The target is a bacterial protein containing a ParE-like toxin domain, and the sequence here may cover only that domain.

Target sequence: MRHFASPSYWECYERLPENIRNIANKNFKLLKTNPSLPSLHLKKVKRYYSVRIGMKYRALGIGIKEGILWFWIGTHSEYDKIISQIG

The site combines a helical stretch near the N-terminus (P7, S8, E11, C12, R15), a largely hydrophobic strand surface (Y48, I62, G63, L69, F71, W72) and a C-terminal helix (E78, I82, Q85, I86). Loop residues S6, R47, I64 and K65 border it. The binder is a 123-residue nanobody that meets the site with all three CDRs.

Starting design: QVKLEESGGGSVQAGGSLRLSCAASGHIFLILAMGWFRQVPGKEREGVARIMILTNRKWYADSVRDRFTISQDNAKNTVYLQMNSLKLEDTAIYYCTLEAILSEDEPEFEIVWGQGTQVTVSS

In silico complex, binder last:
């Protein structure tokens, strides 16, 4: 399973607190090597994927031909709003 | 095929205003972001403003912050760049950009660029 990140993801990423960026980096590395790790909470709803980034943050991706394109990262509450809009 | 239709460019004196528009059309499953880059001849393109369509979060280059405002009309798949207090250094070709997933059946991420619109600021 290959993982990609869009420019929109990186713009969201740059606005995160430094400690959250560090967790995101670690979790993205783990997604590439061991995606089944329970702590990642990788889940799929329809064509969308989510992973946990610490207690209060999520990343959101979409399945594409080459793998998963991650297009957003942010707070759990913003995640709920996005999913209700596109889910 | 996806098309970006750009409008609103032209000439204006320093201190003036212009409003750029960019409408996306064609077969698009999900729009992630839209925005503008600009290019002065002989220099590299630079980002100007972007808006994340799903969240309405906005980003601006430091050189245009507080002078330019990006906004969206989701019903028309259109974004606008309001450019106020224009300076000579704002003279450039402005390119609309689109980040999108183009097909529902076989999702494919694409970055689409407009043809560019000239903005010229004179003293």
């Amino acid at each position: 399973m290959r993982h990609f990140a869009s420019p929109s993801y990186w713009e969201c990423y740059e606005r995160l607190p430094e400690n959250i960026r560090n967790i995101a980096n670690k979790n993205f590395k783990l997604l590439k090597t061991n995606p089944s790790l329970p702590s990642l909470h990788l889940k799929k709803v329809k064509r969308y994927y989510s992973v946990r980034i610490g207690m209060k943050y999520r990343a959101l991706g979409i399945g594409i031909k080459e793998g998963i394109l991650w297009f957003w990262i942010g707070t759990h509450s913003e995640y709920d709003k996005i999913i209700s809009q596109i889910g | 095929q996806v098309k970006l239709e750009e409008s609103g460019g032209g000439s204006v004196q320093a201190g003036g205003s212009l409003r750029l528009s960019c409408a996306a059309s064609g077969h698009i499953f999900l729009i992630l972001a839209m925005g503008w880059f600009r290019q002065v001849p002989g220099k590299e393109r630079e980002g100007v403003a972007r808006i994340m369509i799903l969240t309405n979060r906005k980003w601006y280059a430091d050189s245009v912050r507080d002078r330019f405002t990006i906004s969206q009309d989701n019903a028309k798949n259109t974004v606008y760049l309001q450019m106020n207090s224009l300076k000579l250094e704002d003279t450039a070709i402005y390119y609309c950009t689109l980040e999108a997933i183009l097909s529902e059946d076989e999702p494919e991420f694409e970055i689409v660029w407009g043809q560019g619109t000239q903005v010229t600021v004179s003293s």

Numbering runs sequentially along each chain rather than by an antibody scheme. All structures and binding effects described here are computed, and it would take experiments to confirm them. Each trial changes the binder and is compared with the reference, the best design up to that point, beginning with the starting design.

Trial 1 makes F109→W in CDR3, and computed binding goes down sharply. The phenylalanine rests against target S6, P7 and L69, while tryptophan keeps P7 and L69 but leaves S6. Binder R50 also loses its hydrogen bond to target S8. The larger ring may be too bulky for this spot.

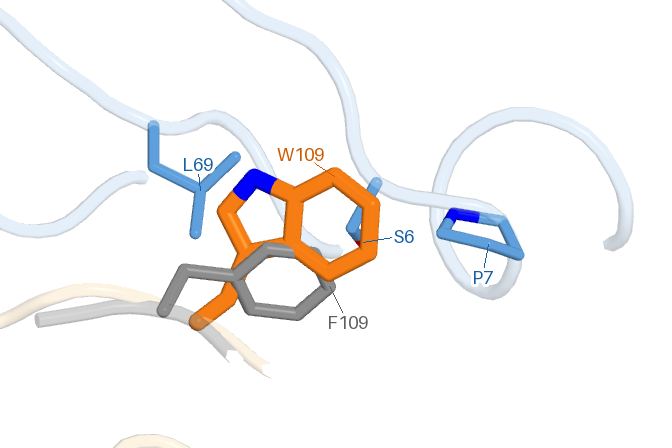
F109→W beside target S6, P7 and L69, with the old side chain in gray, the new one in orange and target residues in blue. The close-ups each come from a single predicted structure, whose polar contacts are dashed; the description keeps to bonds found in a majority of the models.

Trial 2 combines R57→N in CDR2 with I101→T in CDR3, and the result is expected to be a much weaker binder. R57 forms a salt bridge with target E78, despite lying near the like-charged R15, and I101 sits against target I62. The shorter, polar replacements only graze target W72 and L69, respectively, and the pose shifts. Losing either the charge pair or the hydrophobic contact could be responsible.

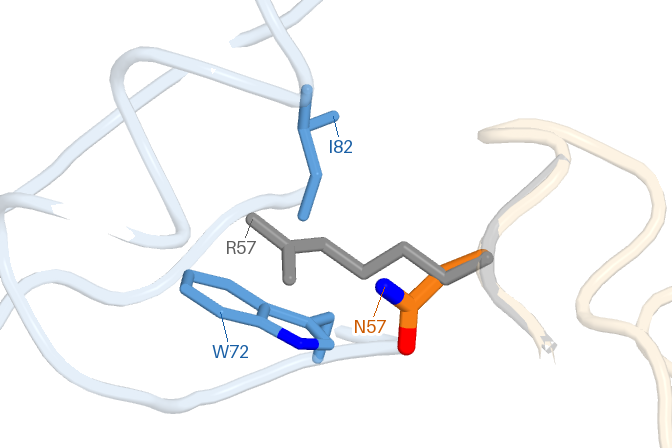
R57→N with target W72 and I82, the old binder overlaid on the new pose.

Trial 3, L30→T in CDR1, is predicted to be very harmful. Leucine only brushes target Y48 and I86, and threonine retains just the light touch on Y48. The salt bridge from binder E104 to target R47 also disappears. Such slight direct contacts explain the large drop poorly; leucine may help shape the loop.

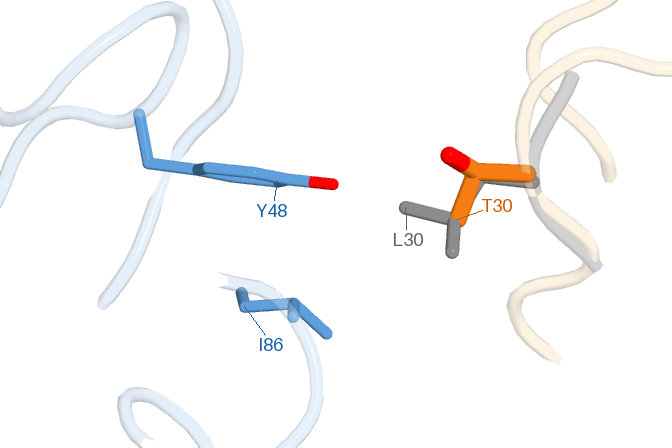
L30→T near target Y48 and I86.

In trial 4, F29→Y/R50→F/R57→S is computed to be strongly unfavorable. In the reference, F29 in CDR1 lies against target R47 and I62, while the two CDR2 arginines pair with target E11 and E78. The variant cannot be placed on the target with confidence, so its contacts are unknown. Removing both positive charges is a plausible cause, though the tyrosine may contribute.

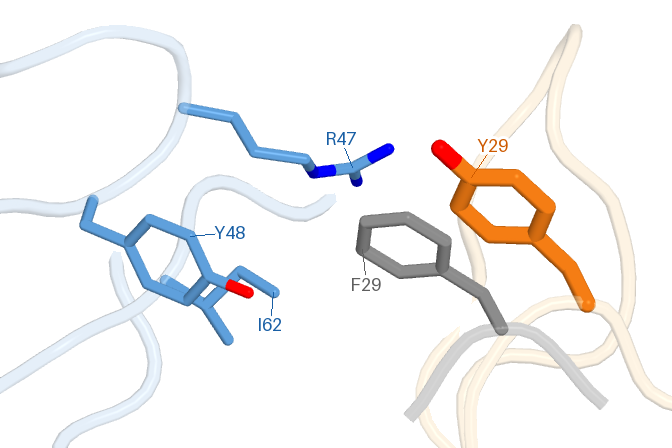
F29→Y with target R47, Y48 and I62.

Trial 5 tests R50→K alone, and computed binding falls steeply. Lysine keeps the packing and salt bridge with target E11 but lacks arginine's hydrogen bond to target S8. Charge alone thus seems insufficient here, and the reach and shape of the guanidinium group probably matter.

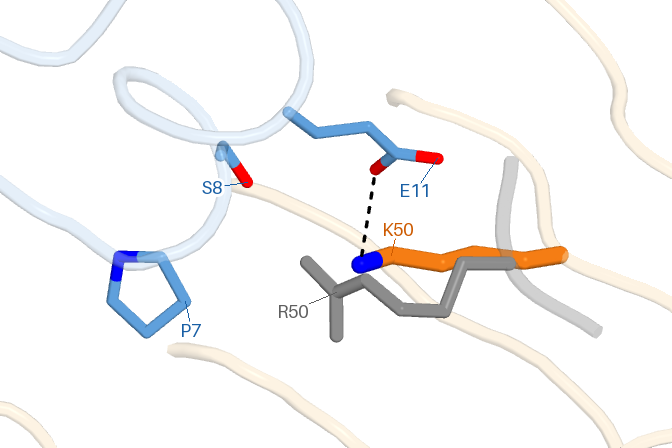
R50→K beside target P7, S8 and E11.

With L54→F/I111→L, trial 6 is expected to give a far weaker binder. In CDR2, F54 keeps leucine's contacts with target I82 and I86, adds F71 and makes a backbone hydrogen bond to Q85. In CDR3, however, L111 largely loses isoleucine's hold on target P7, and binder R50 and E104 lose their links to target S8 and R47. The local gains apparently fail to cover the losses.

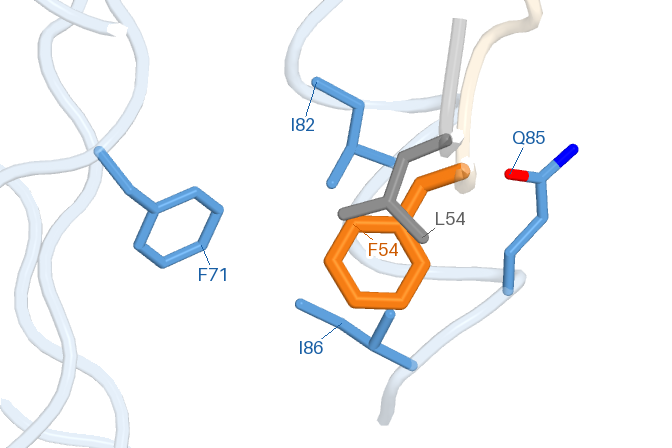
L54→F among target F71, I82, Q85 and I86.

Trial 7 introduces L30→F/L54→V/F109→L, a set predicted to be highly harmful. F30 now lies against target I62 and F71, V54 trades target I82 for Y48 and F71, and L109 keeps target S6 and L69 without P7. The pose moves, and the salt bridge between binder R57 and target E78 breaks. Reshaping three hydrophobic positions may unseat the binder, but no single change can be blamed.

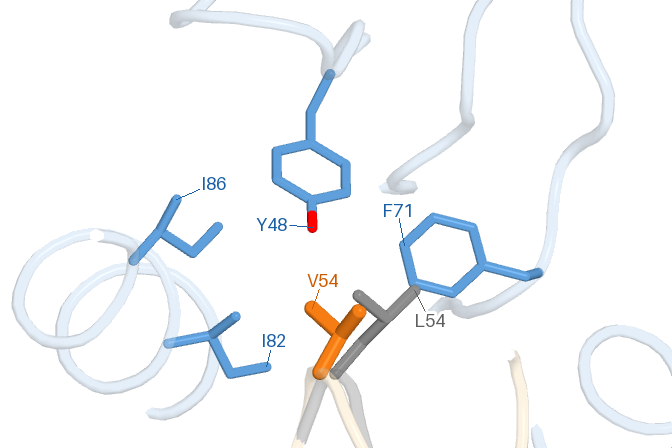
L54→V with target Y48, F71, I82 and I86, the old binder overlaid on the new pose.

Trial 8 pairs M52→L in CDR2 with P107→Y in CDR3, and computed binding goes up. Methionine contacts target C12 and W72, whereas leucine lies against S8 and E11. Proline touches only target I64; tyrosine adds R47 and forms a backbone-to-backbone hydrogen bond with K65. Broader coverage of this edge may help, although the two changes share the credit. Binder R50 loses its bond to target S8, so that bond appears dispensable. Both changes enter the reference.

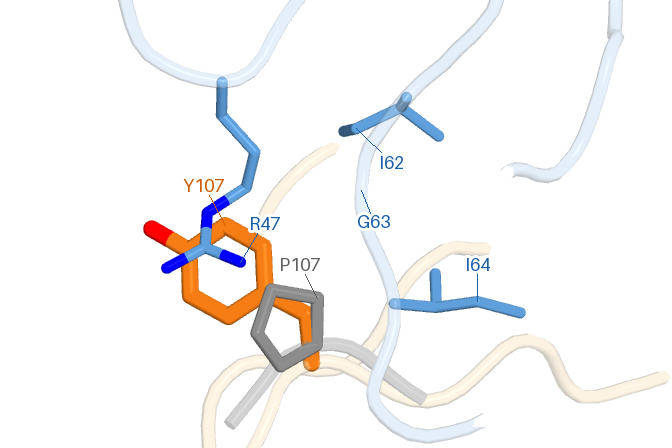
P107→Y beside target R47, I62, G63 and I64.

In trial 9, R57→I/I101→L is computed to be very unfavorable. In the new reference, R57 lies along target R15 and I101 contacts target I62 and I64. Neither replacement keeps a stable contact, and binder Y107 loses its backbone bond to target K65. Leucine is as hydrophobic as isoleucine, so branching may matter at 101, but the lost arginine could equally explain the drop.

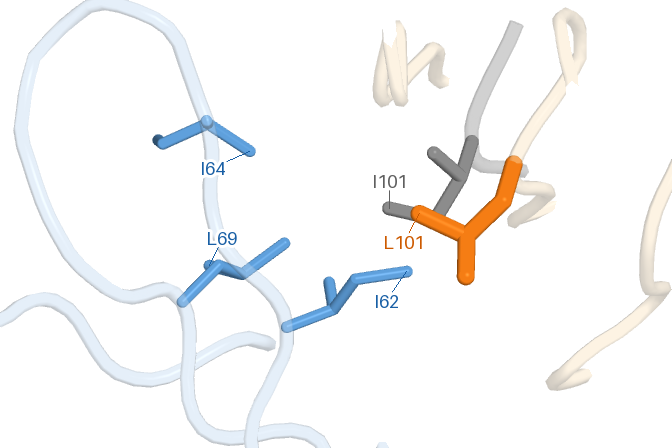
I101→L near target I62, I64 and L69.

Trial 10, K58→T in CDR2, is predicted to be harmless, with no clear gain. Both residues hydrogen-bond to target R15 through the backbone, which probably explains why the side chain matters little. The reference keeps K58.

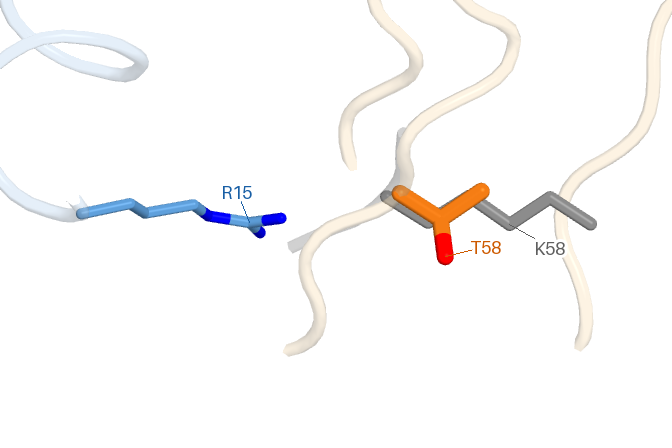
K58→T next to target R15.

Trial 11 makes L52→Q/T55→L in CDR2, and computed binding stays about level. Glutamine replaces leucine's packing with hydrogen bonds to target E11 and the backbone of S8. L55 extends threonine's contact with target I82 to W72 and E78, while binder I101 loses target I64. Gains and losses may cancel, and neither change is kept.

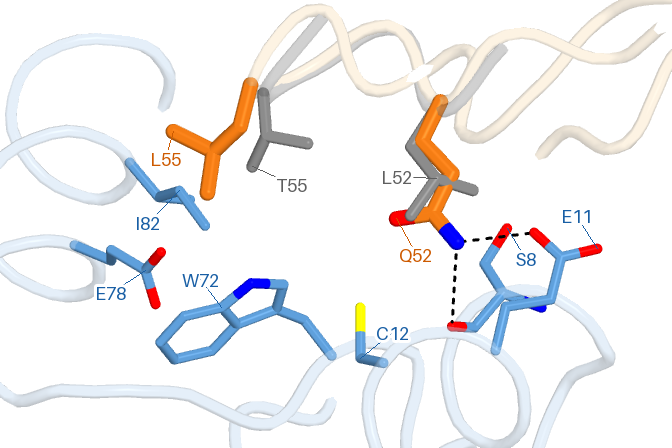
L52→Q and T55→L with target S8, E11, C12, W72, E78 and I82.

Trial 12 brings R57→T/S103→Y/E106→Y, and a much weaker binder is expected. T57 only skims target R15 and W72, where arginine packs along R15. In CDR3, position 103 has no lasting contact before or after, and Y106 has less contact with target K65 than glutamate does. Binder F29 also leaves target Y48 and I62. Arginine removal recurs as a suspect, though it is not isolated.

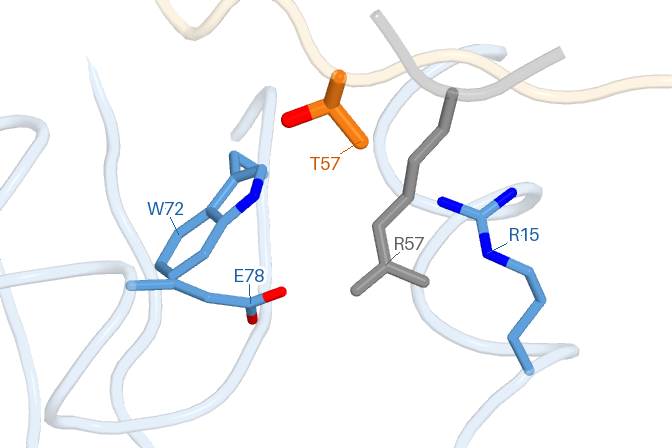
R57→T near target R15, W72 and E78.

Trial 13 tests F109→L alone, and it is predicted to be helpful. Leucine holds target S6 and L69 while giving up P7. Elsewhere, binder F29, L30 and R50 gain packing against target R47, I86 and E11, respectively, although Y107 loses its backbone bond to target K65. The smaller side chain may let the binder settle better, which would fit the result with tryptophan and suggests that trial 7 suffers from its other changes. L109 joins the reference.

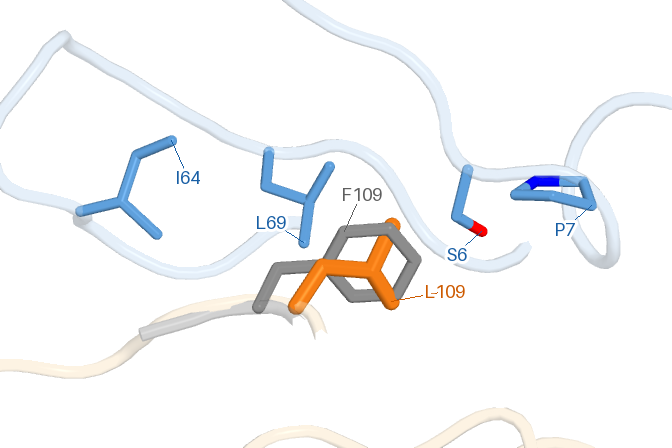
F109→L beside target S6, P7, I64 and L69.

In trial 14, R57→T/K58→T/D105→G sends computed binding far down. R57 in this reference both lies along target R15 and pairs with E78, and threonine does neither. T58 loses the backbone bond to target R15, while G105 in CDR3 grazes target K65 where aspartate makes no regular contact. Since K58→T alone is computed to be neutral in an earlier reference, the lost arginine or a more flexible CDR3 is the likelier cause.

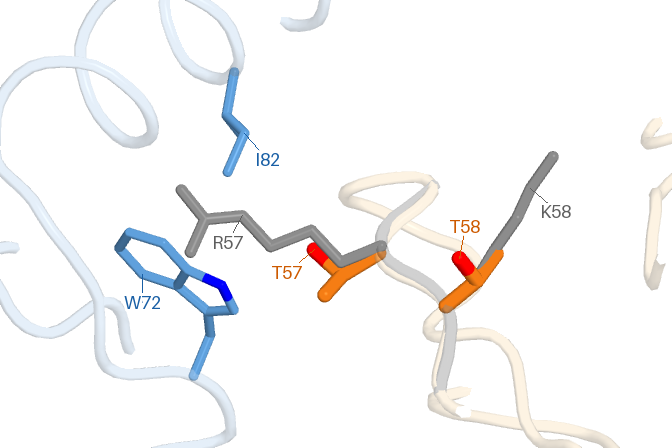
R57→T and K58→T with target W72 and I82, the old binder overlaid on the new pose.

Trial 15 changes CDR3 with S103→Y/E106→Y/E108→K, which is computed to be favorable. Y106 stays against target K65 but lacks glutamate's hydrogen bond to its backbone. Position 103 remains without a stable contact, and 108 still only brushes target I64. The contacts do not explain the gain; loop shape or reduced negative charge may be involved. The same two tyrosines appear in trial 12, which points further toward R57→T there. All three changes are carried forward.

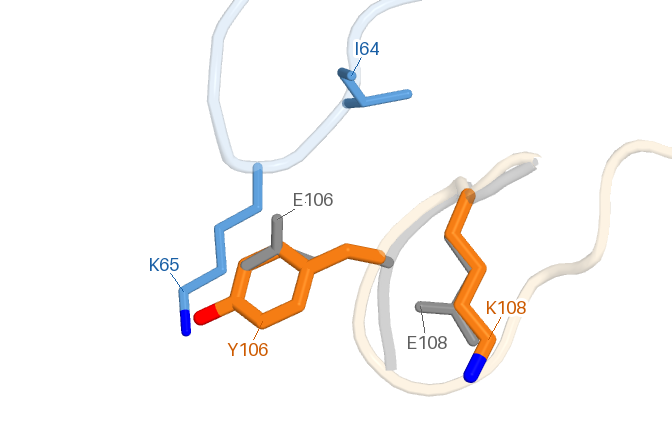
E106→Y and E108→K near target I64 and K65.

Trial 16, F29→M, leaves computed binding essentially unchanged. Phenylalanine spans target R47, Y48 and I62, while methionine keeps only R47. The ring's extra contacts seem to add little in this design, and F29 stays.

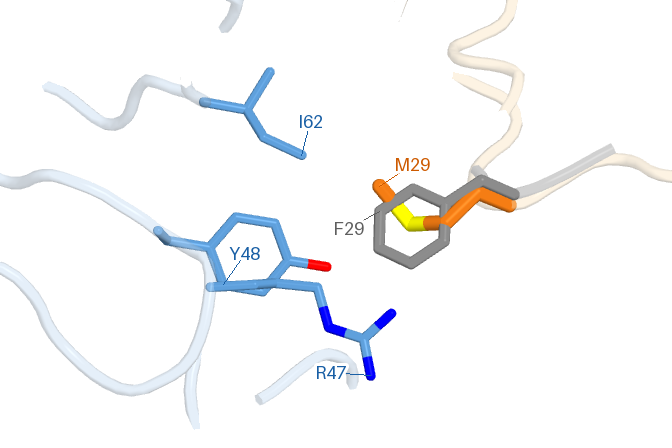
F29→M beside target R47, Y48 and I62.

For trial 17, L32→I/L52→Q is predicted to do substantial harm. I32 in CDR1 contacts target F71 just as leucine does, but neighboring binder L30 loses target F71 and I86. Q52 bonds to the backbone of target S8 and no longer engages E11. The branched isoleucine may disturb CDR1, or glutamine may need the L55 that accompanies it in trial 11.

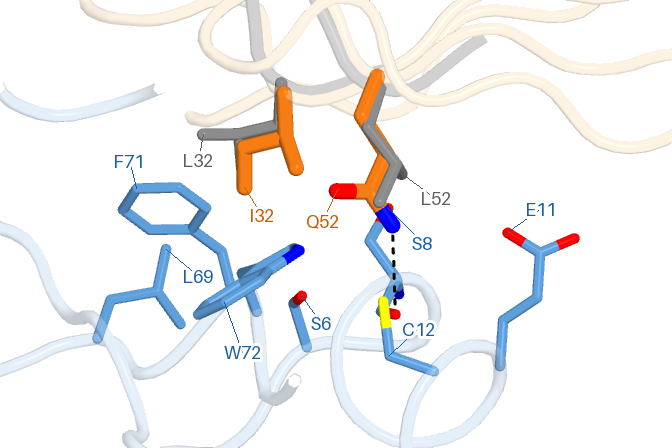
L52→Q and L32→I with target S6, S8, E11, C12, L69, F71 and W72, the old binder overlaid on the new pose.

Trial 18 makes Y107→G/L109→V, and the design is expected to be a considerably weaker binder. Y107 by now covers target I62 and G63, whereas glycine merely grazes I64. Valine keeps leucine's contacts with target S6 and L69, but binder I101 comes away from target I62 and F71. Losing the ring and loosening the loop is the likelier explanation, though valine may also be too small.

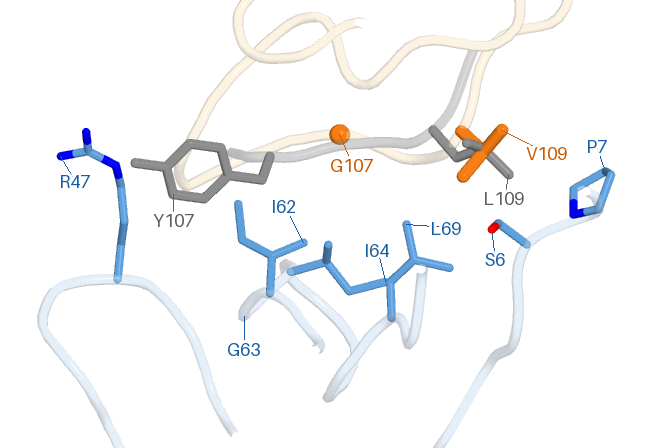
L109→V and Y107→G with target S6, P7, R47, I62, G63, I64 and L69.

The best design overall comes from trial 15 and carries M52→L/S103→Y/E106→Y/P107→Y/E108→K/F109→L. It is predicted to bind much more strongly than the starting design, and its interface is modelled with confidence.

Final design: QVKLEESGGGSVQAGGSLRLSCAASGHIFLILAMGWFRQVPGKEREGVARILILTNRKWYADSVRDRFTISQDNAKNTVYLQMNSLKLEDTAIYYCTLEAILYEDYYKLEIVWGQGTQVTVSS

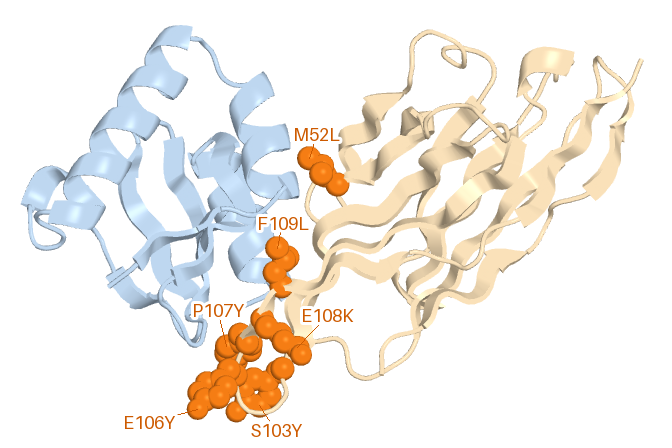
The final complex, with the target in pale blue, the binder in pale orange and side chains that differ from the start as orange spheres.

For this target, the predictions favor arginines at binder 50 and 57, facing target E11 and E78. Lysine is a poor substitute at 50, and every variant lacking R57 fares much worse, though always with other changes present. Binder L52 packs against target S8 and E11. Binder E99, never varied, hydrogen-bonds to target S6 and S8, and position 58 holds target R15 through its backbone.

The predictions also favor hydrophobic cover of target I62, F71, I82 and I86, supplied by binder L30, L32, L54 and I101, with either phenylalanine or methionine at 29. In CDR3 they favor tyrosine at 107 over target I62 and G63, leucine at 109 against target S6 and L69, and Y103, Y106 and K108 as a set. The changes to avoid are tryptophan at 109, threonine at 30, removal of either arginine, and shrinking 107 and 109 together. Even conservative swaps at 32, 54 and 101 call for caution, since they appear only in designs with much lower computed binding.